# Variants of a minibinder against an algal dynein light chain

An asparagine stood out in this binding site, its polar amide projecting from a target strand that also carried valines and a leucine. The target was dynein light chain from core chlorophytes, and the binder was a 63-residue minibinder. Every structure and binding outcome here came from computational prediction, and none was measured.

Target sequence: MGAESMQQLSTEDNGFDGLTEDDLVDDAEVDTMIRETITQVVGDSTFALSKVQQWAATIPENCLKRLVALNKPFKFVVTCNLTQQAGAGLHSACCTRWNEKTDGKLAVQWENSQVLVLLTVYWMAI

Starting binder: SIFYMKKIIKFKDEKGKDITIIFEKIRELEKGEEITVATTIIIKDKDGRIITISFIVKYKNNN

The two are predicted to dock like this:
Amino acid sequence: MGAESMQQLSTEDNGFDGLTEDDLVDDAEVDTMIRETITQVVGDSTFALSKVQQWAATIPENCLKRLVALNKPFKFVVTCNLTQQAGAGLHSACCTRWNEKTDGKLAVQWENSQVLVLLTVYWMAI
Amino acid sequence: SIFYMKKIIKFKDEKGKDITIIFEKIRELEKGEEITVATTIIIKDKDGRIITISFIVKYKNNN
């Protein structure tokens, strides 16, 4: 009887280097998580060097904790840049990606009236 | 003039494979403009430890 064949086809043939789609990172979920985290830390605060130094430590640490809690088979790199809101954007380069099918990145630009946060997450399969 | 910064961070993952992060920032500054950029990079190393690299850059276009 050939009843057992269905489940094994779905776990290995998706071209994701041994991962299933359920193992992959969901960009929209991560984007929401990052924006919530930054909003909770920064809110409507003004730009001050002492606050920015604290935020630069707190924001990426909190994002990483939440990313790890997703329990996905990925390593994460979080980069967080904070600067004055000056109208002109801040551009940051991408990390080197080495598995095009599974690895990825997401850049989130968050702003209030005085603060610009550019937070980029990279994920790479273990 | 142009504010440009490049930082290259290399580490090994838990399987001993090399990972390279290239981090570049580019922004054109008006004459006399000054910016402060606080940067934090958090990386998981080959032992599963979390490594944090932080720096603050102040830059002024003196042109």

The asparagine was target Asn81. In the starting model, the binder's third strand paired with the strand carrying it, binder residues 38, 40 and 42 making backbone hydrogen bonds to target Leu82, Cys80 and Val78. Each variant was compared with the baseline, the best design up to that point.

## Trial 1: R27G, K31D and A38L

Binder Arg27, in strand 2, grazed target Gln84 and the following loop, while Lys31, in a binder loop, had no lasting contact. Ala38 paired its backbone with target Leu82. The model suggested that the three mutations left affinity lower than before. The variant could not be placed reliably, and no single mutation could be blamed.

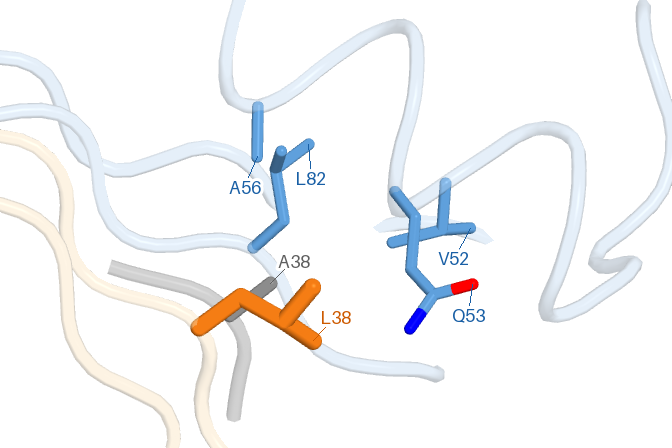
A38L is shown with the old side chain in gray, the new one in orange, and target Val52, Gln53, Ala56 and Leu82 in blue. In every panel, a dashed line is a polar contact in that particular model; the description keeps to bonds found in a majority of the models.

## Trial 2: D13F, I41M and I56M

Binder Asp13, in strand 1, formed a salt bridge with target Lys75. Ile41, in strand 3, rested on target Thr79, and Ile56, in strand 4, on target Leu49 and Gln53. Placed in the baseline, these mutations shifted predicted binding unfavorably. No dependable pose emerged. Losing the charge pair or two strand-favoring isoleucines might have contributed.

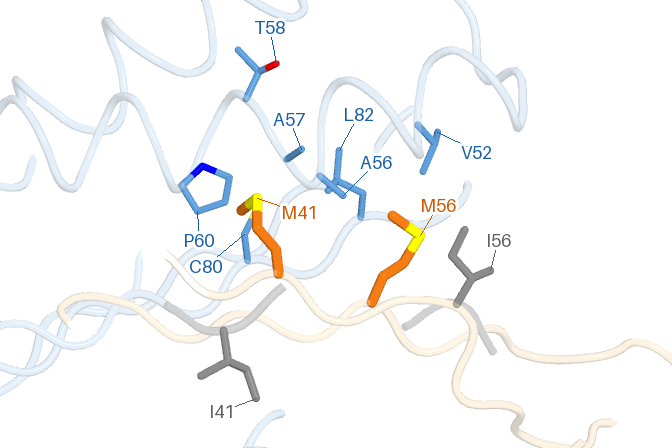
I41M and I56M are overlaid on the baseline pose, with target Val52, Ala56, Pro60, Cys80 and Leu82.

## Trial 3: T40I

Binder Thr40, in strand 3, hydrogen-bonded to the backbone of target Ala56, lay against Pro60 and paired with Cys80. Modelled binding was essentially unaffected by the mutation, and the baseline stood. Isoleucine kept the pairing and the Pro60 contact, and met Ala56 through packing. Added nonpolar contact may have offset the lost hydrogen bond.

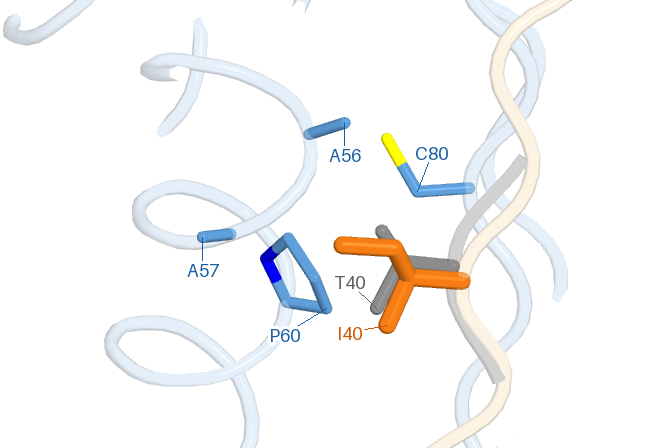
T40I is shown with target Ala56, Ala57, Pro60 and Cys80.

## Trial 4: A38R

Binder Ala38, which held target Leu82 through its backbone, was now changed alone. Predicted binding deteriorated. The arginine's placement was uncertain, but a charged group may have been poorly suited to the largely nonpolar surroundings of target Val52, Ala56 and Leu82.

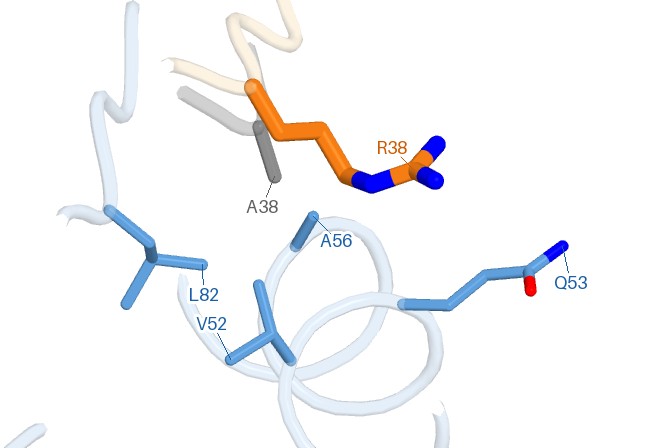
A38R is shown with target Val52, Gln53, Ala56 and Leu82.

## Trial 5: I41E

Binder Ile41 sat against target Thr79 in the middle of the paired strands. The model suggested that glutamate here lowered affinity, and it gave no trustworthy pose. A carboxylate would probably have been costly to remove from water, and glutamate also favors strands less than isoleucine does.

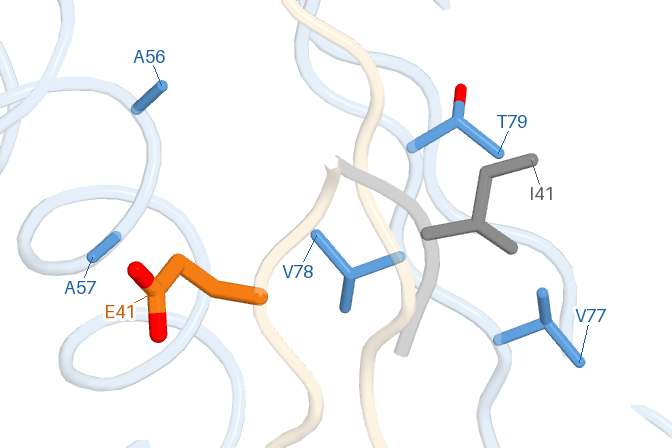
I41E is overlaid on the baseline pose, with target Val77, Val78 and Thr79.

## Trial 6: T40W

Tryptophan replaced binder Thr40, the neighbor of target Ala56 and Pro60. The mutation moved computed binding in an unfavorable direction, leaving the complex poorly defined. Since isoleucine had been tolerated, the indole's bulk beside the target helix seemed a likelier cause than the missing hydroxyl.

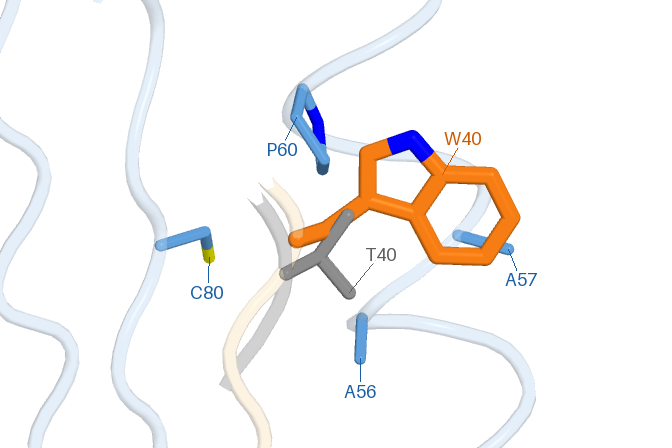
T40W is shown with target Ala56, Ala57, Pro60 and Cys80.

## Trial 7: E14D

This trial shortened binder Glu14, a loop residue in glancing contact with target Lys75 and Ile126. Predicted binding was little affected, and glutamate was retained. Keeping the charge may have sufficed, although the variant's pose was too uncertain to tell.

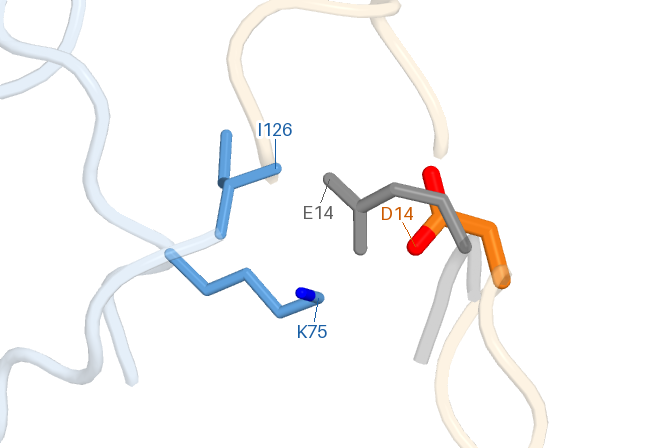
E14D is shown with target Lys75 and Ile126.

## Trial 8: K25Y, K44M and K58F

These binder lysines, in strands 2, 3 and 4, only brushed the target: Lys25 at Asn81 and His91, Lys44 at Phe76, and Lys58 at Leu49. Modelled binding deteriorated after their replacement. Without a reliable pose, the contacts offered no explanation.

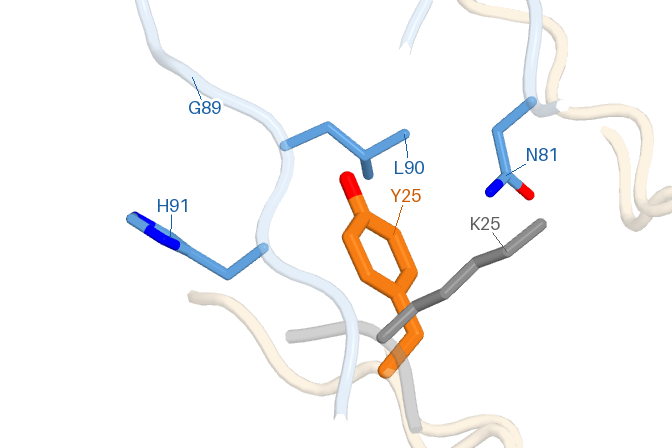
K25Y is overlaid on the baseline pose, with target Asn81, Gly89, Leu90 and His91.

## Trial 9: E34G, T39R and K58W

In binder strand 3, Glu34 skimmed target Gln84, while Thr39 both packed against and hydrogen-bonded to target Asn81. Binder Lys58 lightly touched target Leu49. The model put affinity lower than before and settled on no clear arrangement. Disturbing the Asn81 contact was one plausible cause, and putting glycine in a strand was another.

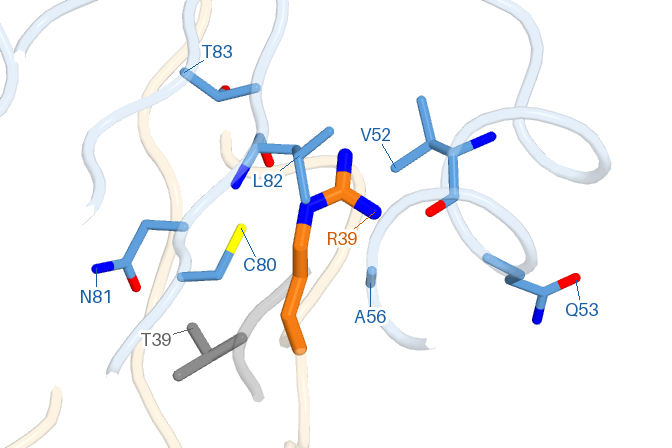
T39R is overlaid on the baseline pose, with target Cys80, Asn81, Leu82 and Thr83.

## Trial 10: K25I

Binder Lys25, at the fringe of target Asn81 and His91, became isoleucine. Placed in the baseline, still the starting design, K25I improved predicted binding greatly and was carried forward. Ile25 packed against target Asn81, and binder Ile21 gained contact with target Tyr122. A compact, beta-branched side chain probably steadied strand 2 and fitted the target sheet better than a flexible, charged one.

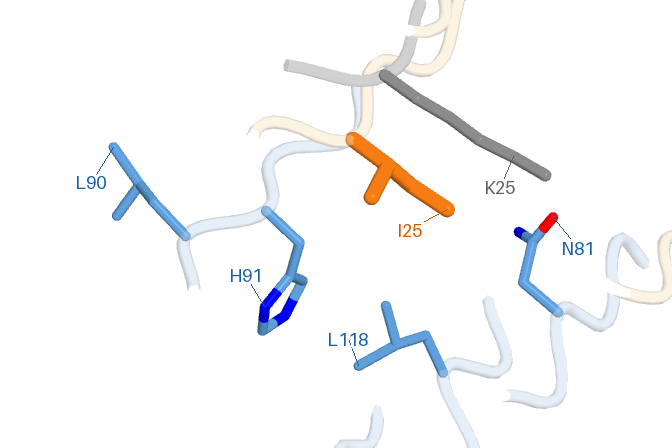
K25I is shown with target Asn81, Leu90, His91 and Leu118.

## Trial 11: I35S

Binder Ile35, early in strand 3, made only marginal contact with target Thr83 and Gln84. Computed binding was diminished by the mutation. Serine hydrogen-bonded to Thr83, but binder Ile21, Ile25 and Thr36 lost their packing on target Tyr122, Asn81 and Phe47, respectively. The isoleucine may have helped hold the binder's strands in position.

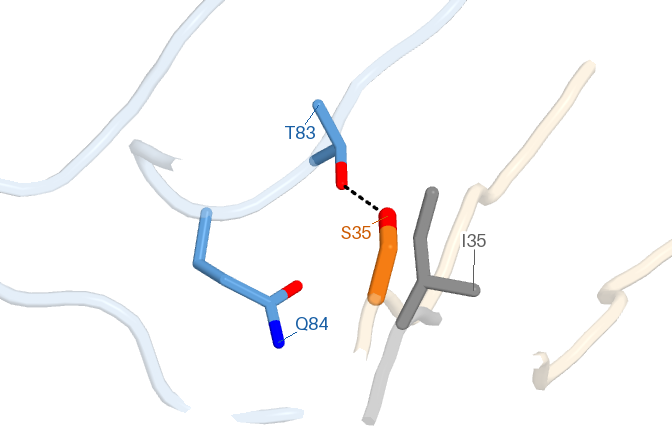
I35S is shown with target Thr83 and Gln84.

## Trial 12: R27K

In this baseline, binder Arg27 hydrogen-bonded to the backbone of target Ala86. Predicted binding declined with lysine in its place. Lysine kept that bond and added contact with target Gly89, while binder Phe23 lost its packing on target Asn81. These mixed changes did not clearly explain the result, though arginine's broad guanidinium may have suited the target loop better.

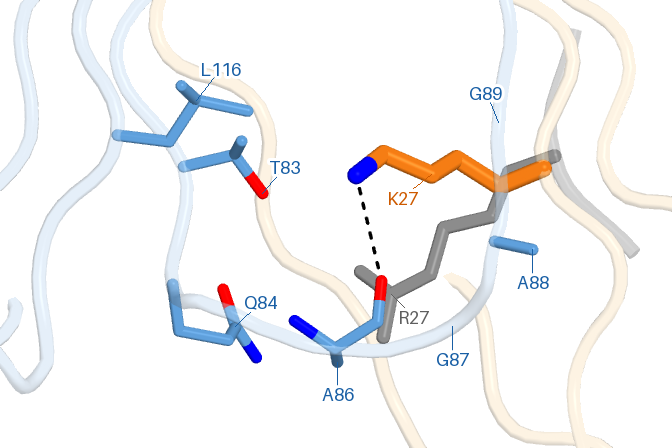
R27K is shown with target Gln84, Ala86, Gly87, Ala88 and Gly89.

## Trial 13: F23H

Binder Phe23, in strand 2, lay against target Asn81. The model suggested that histidine left affinity below the baseline's. The new ring hydrogen-bonded to Asn81, but binder Ile21 no longer packed against target Tyr122. This particular polar contact apparently did not repay the lost packing.

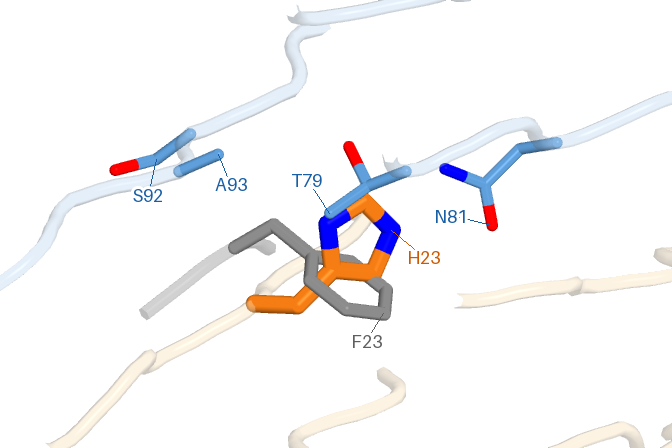
F23H is shown with target Thr79, Asn81, Ser92 and Ala93.

## Trial 14: T39L

Binder Thr39 offered target Asn81 both a hydrogen bond and close packing. Leucine produced a large unfavorable shift in predicted binding. It merely grazed target residues 79 to 81, and binder Ile25 also lost its hold on Asn81. Threonine's hydroxyl probably satisfied the amide, while its small size let neighbors approach.

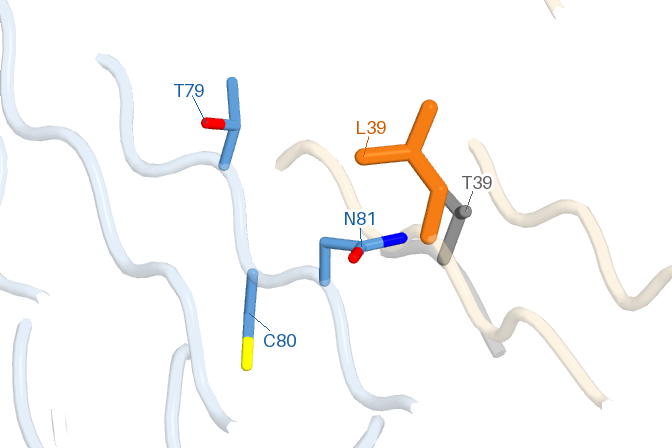
T39L is shown with target Thr79, Cys80 and Asn81.

## Trial 15: K44I

Binder Lys44, late in strand 3, had faint contacts with target Val68, Lys75 and Phe76. Modelled binding was about the same with isoleucine, so lysine stayed. Ile44 reached target Leu64, while binder Phe23 lost its packing on target Asn81, changes that may have cancelled.

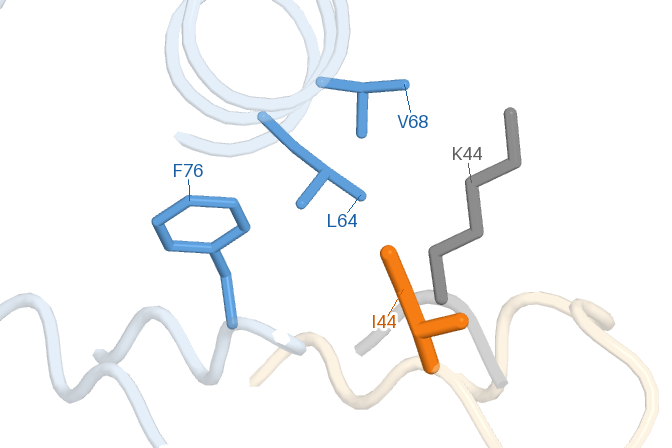
K44I is shown with target Leu64, Val68 and Phe76.

## Trial 16: K46G

Binder Lys46, in the loop after strand 3, had no persistent target contact. Predicted binding improved greatly with glycine, and K46G joined K25I in the baseline. Gly46 scarcely touched target Lys75 and Ile126, but binder Lys44 gained a backbone hydrogen bond to target Phe76. Glycine's conformational freedom probably let the strand pairing extend, outweighing some lost packing on target Leu64 and Asn81.

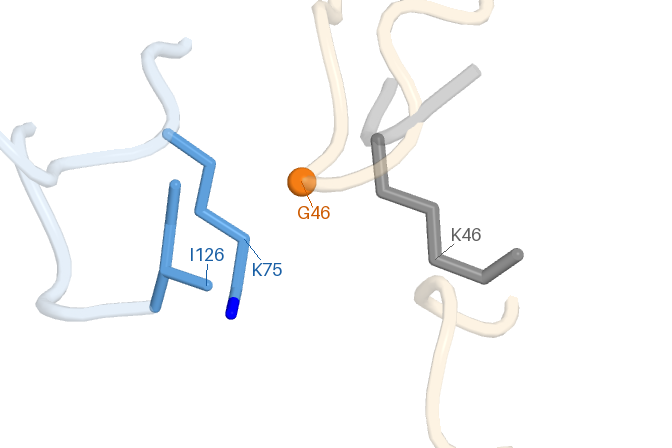
K46G is shown with target Lys75 and Ile126.

## Trial 17: K17F, F23E and A38Y

In binder strand 2, Lys17 now only brushed target Trp98, and Phe23 skimmed target Asn81, Ser92 and Ala93. Binder Ala38 still paired with target Leu82. The model suggested that the mutations together raised affinity, and all three were carried forward.

Phe17 found no steady partner. Glu23 packed against target Thr79 and Tyr122 and hydrogen-bonded to both, a natural match of a carboxylate with hydroxyl-bearing residues. Tyr38 kept the backbone pairing and reached target Leu49, Val52 and Gln53 on the helix. Binder Lys7 also gained a hydrogen bond to target Asn81. Any of these contacts could have helped, but the trial did not separate them.

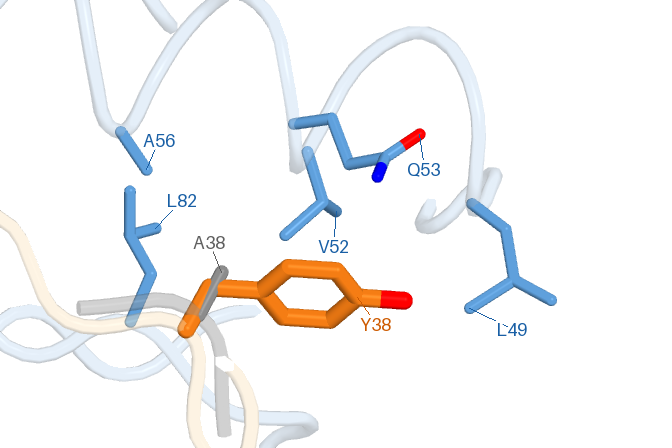
A38Y is shown with target Leu49, Val52, Gln53, Ala56 and Leu82.

## Trial 18: E14L, I21T and R27D

Binder Glu14 now formed a salt bridge with target Lys75, and binder Ile21 lay on target Val77 and Tyr122. Binder Arg27 bonded to the backbone of target Ala86 and rested on Leu90. Placed in the baseline, the mutations shifted predicted binding sharply for the worse and were dropped. No credible pose remained. Removing a charge pair, shrinking a hydrophobic contact and reversing a charge could each have contributed.

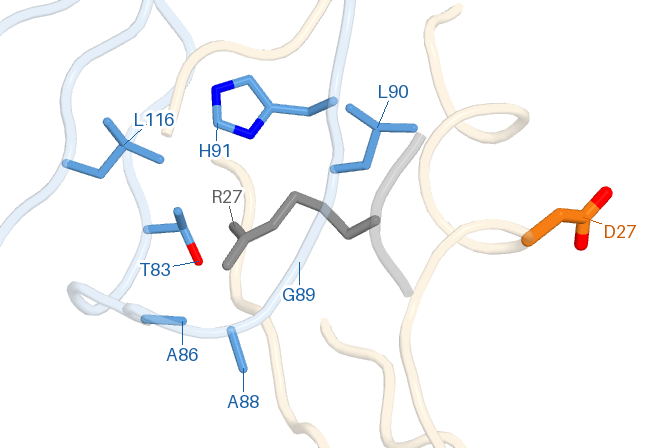
R27D is overlaid on the baseline pose, with target Ala86, Ala88, Gly89, Leu90 and His91.

## The final design and what the target favored

The highest-ranked variant came from trial 17. It carried K17F, F23E, K25I, A38Y and K46G, had a confidently modelled interface, and was predicted to bind far better than the start.

Final binder: SIFYMKKIIKFKDEKGFDITIIEEIIRELEKGEEITVYTTIIIKDGDGRIITISFIVKYKNNN

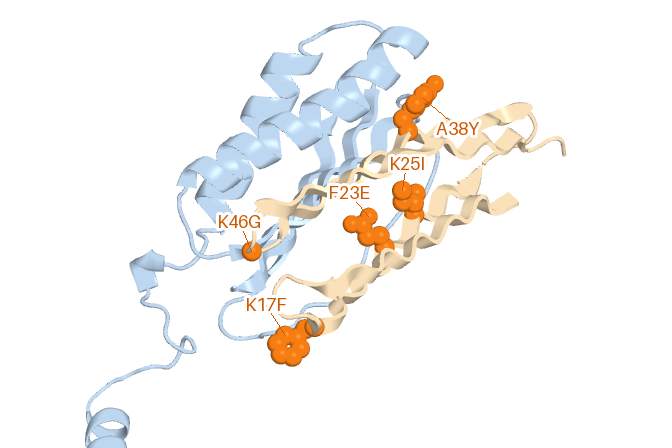
The final complex is shown with the target in pale blue, the binder in pale orange, and side chains that differ from the start as orange spheres.

The predictions favored a binder that paired backbones along two strands. Binder residues 38, 40, 42 and 44 ran alongside the target from Leu82 to Phe76, while binder Ile22 and Ile26 paired with target Cys95 and His91. Glycine at binder position 46 was strongly preferred to lysine, apparently because it lengthened the first pairing.

Around target Asn81, the predictions favored a small hydrogen-bonding threonine at binder position 39 and a branched, nonpolar isoleucine at 25. Binder isoleucines 21, 41 and 43 covered target Val77, Thr79 and Tyr122, and acidic residues at 13 and 14 met target Lys75. Arginine was preferred to lysine at binder position 27, and isoleucine to serine at 35. Binder Glu23 and Tyr38 suited the target's hydroxyls and helix face, respectively, but were favored only as a group with Phe17.

Binder position 40 accepted threonine or isoleucine, and 44 accepted lysine or isoleucine. The predictions argued against tryptophan at 40, arginine at 38, glutamate at 41, histidine at 23 and, most strongly among single mutations, leucine at 39.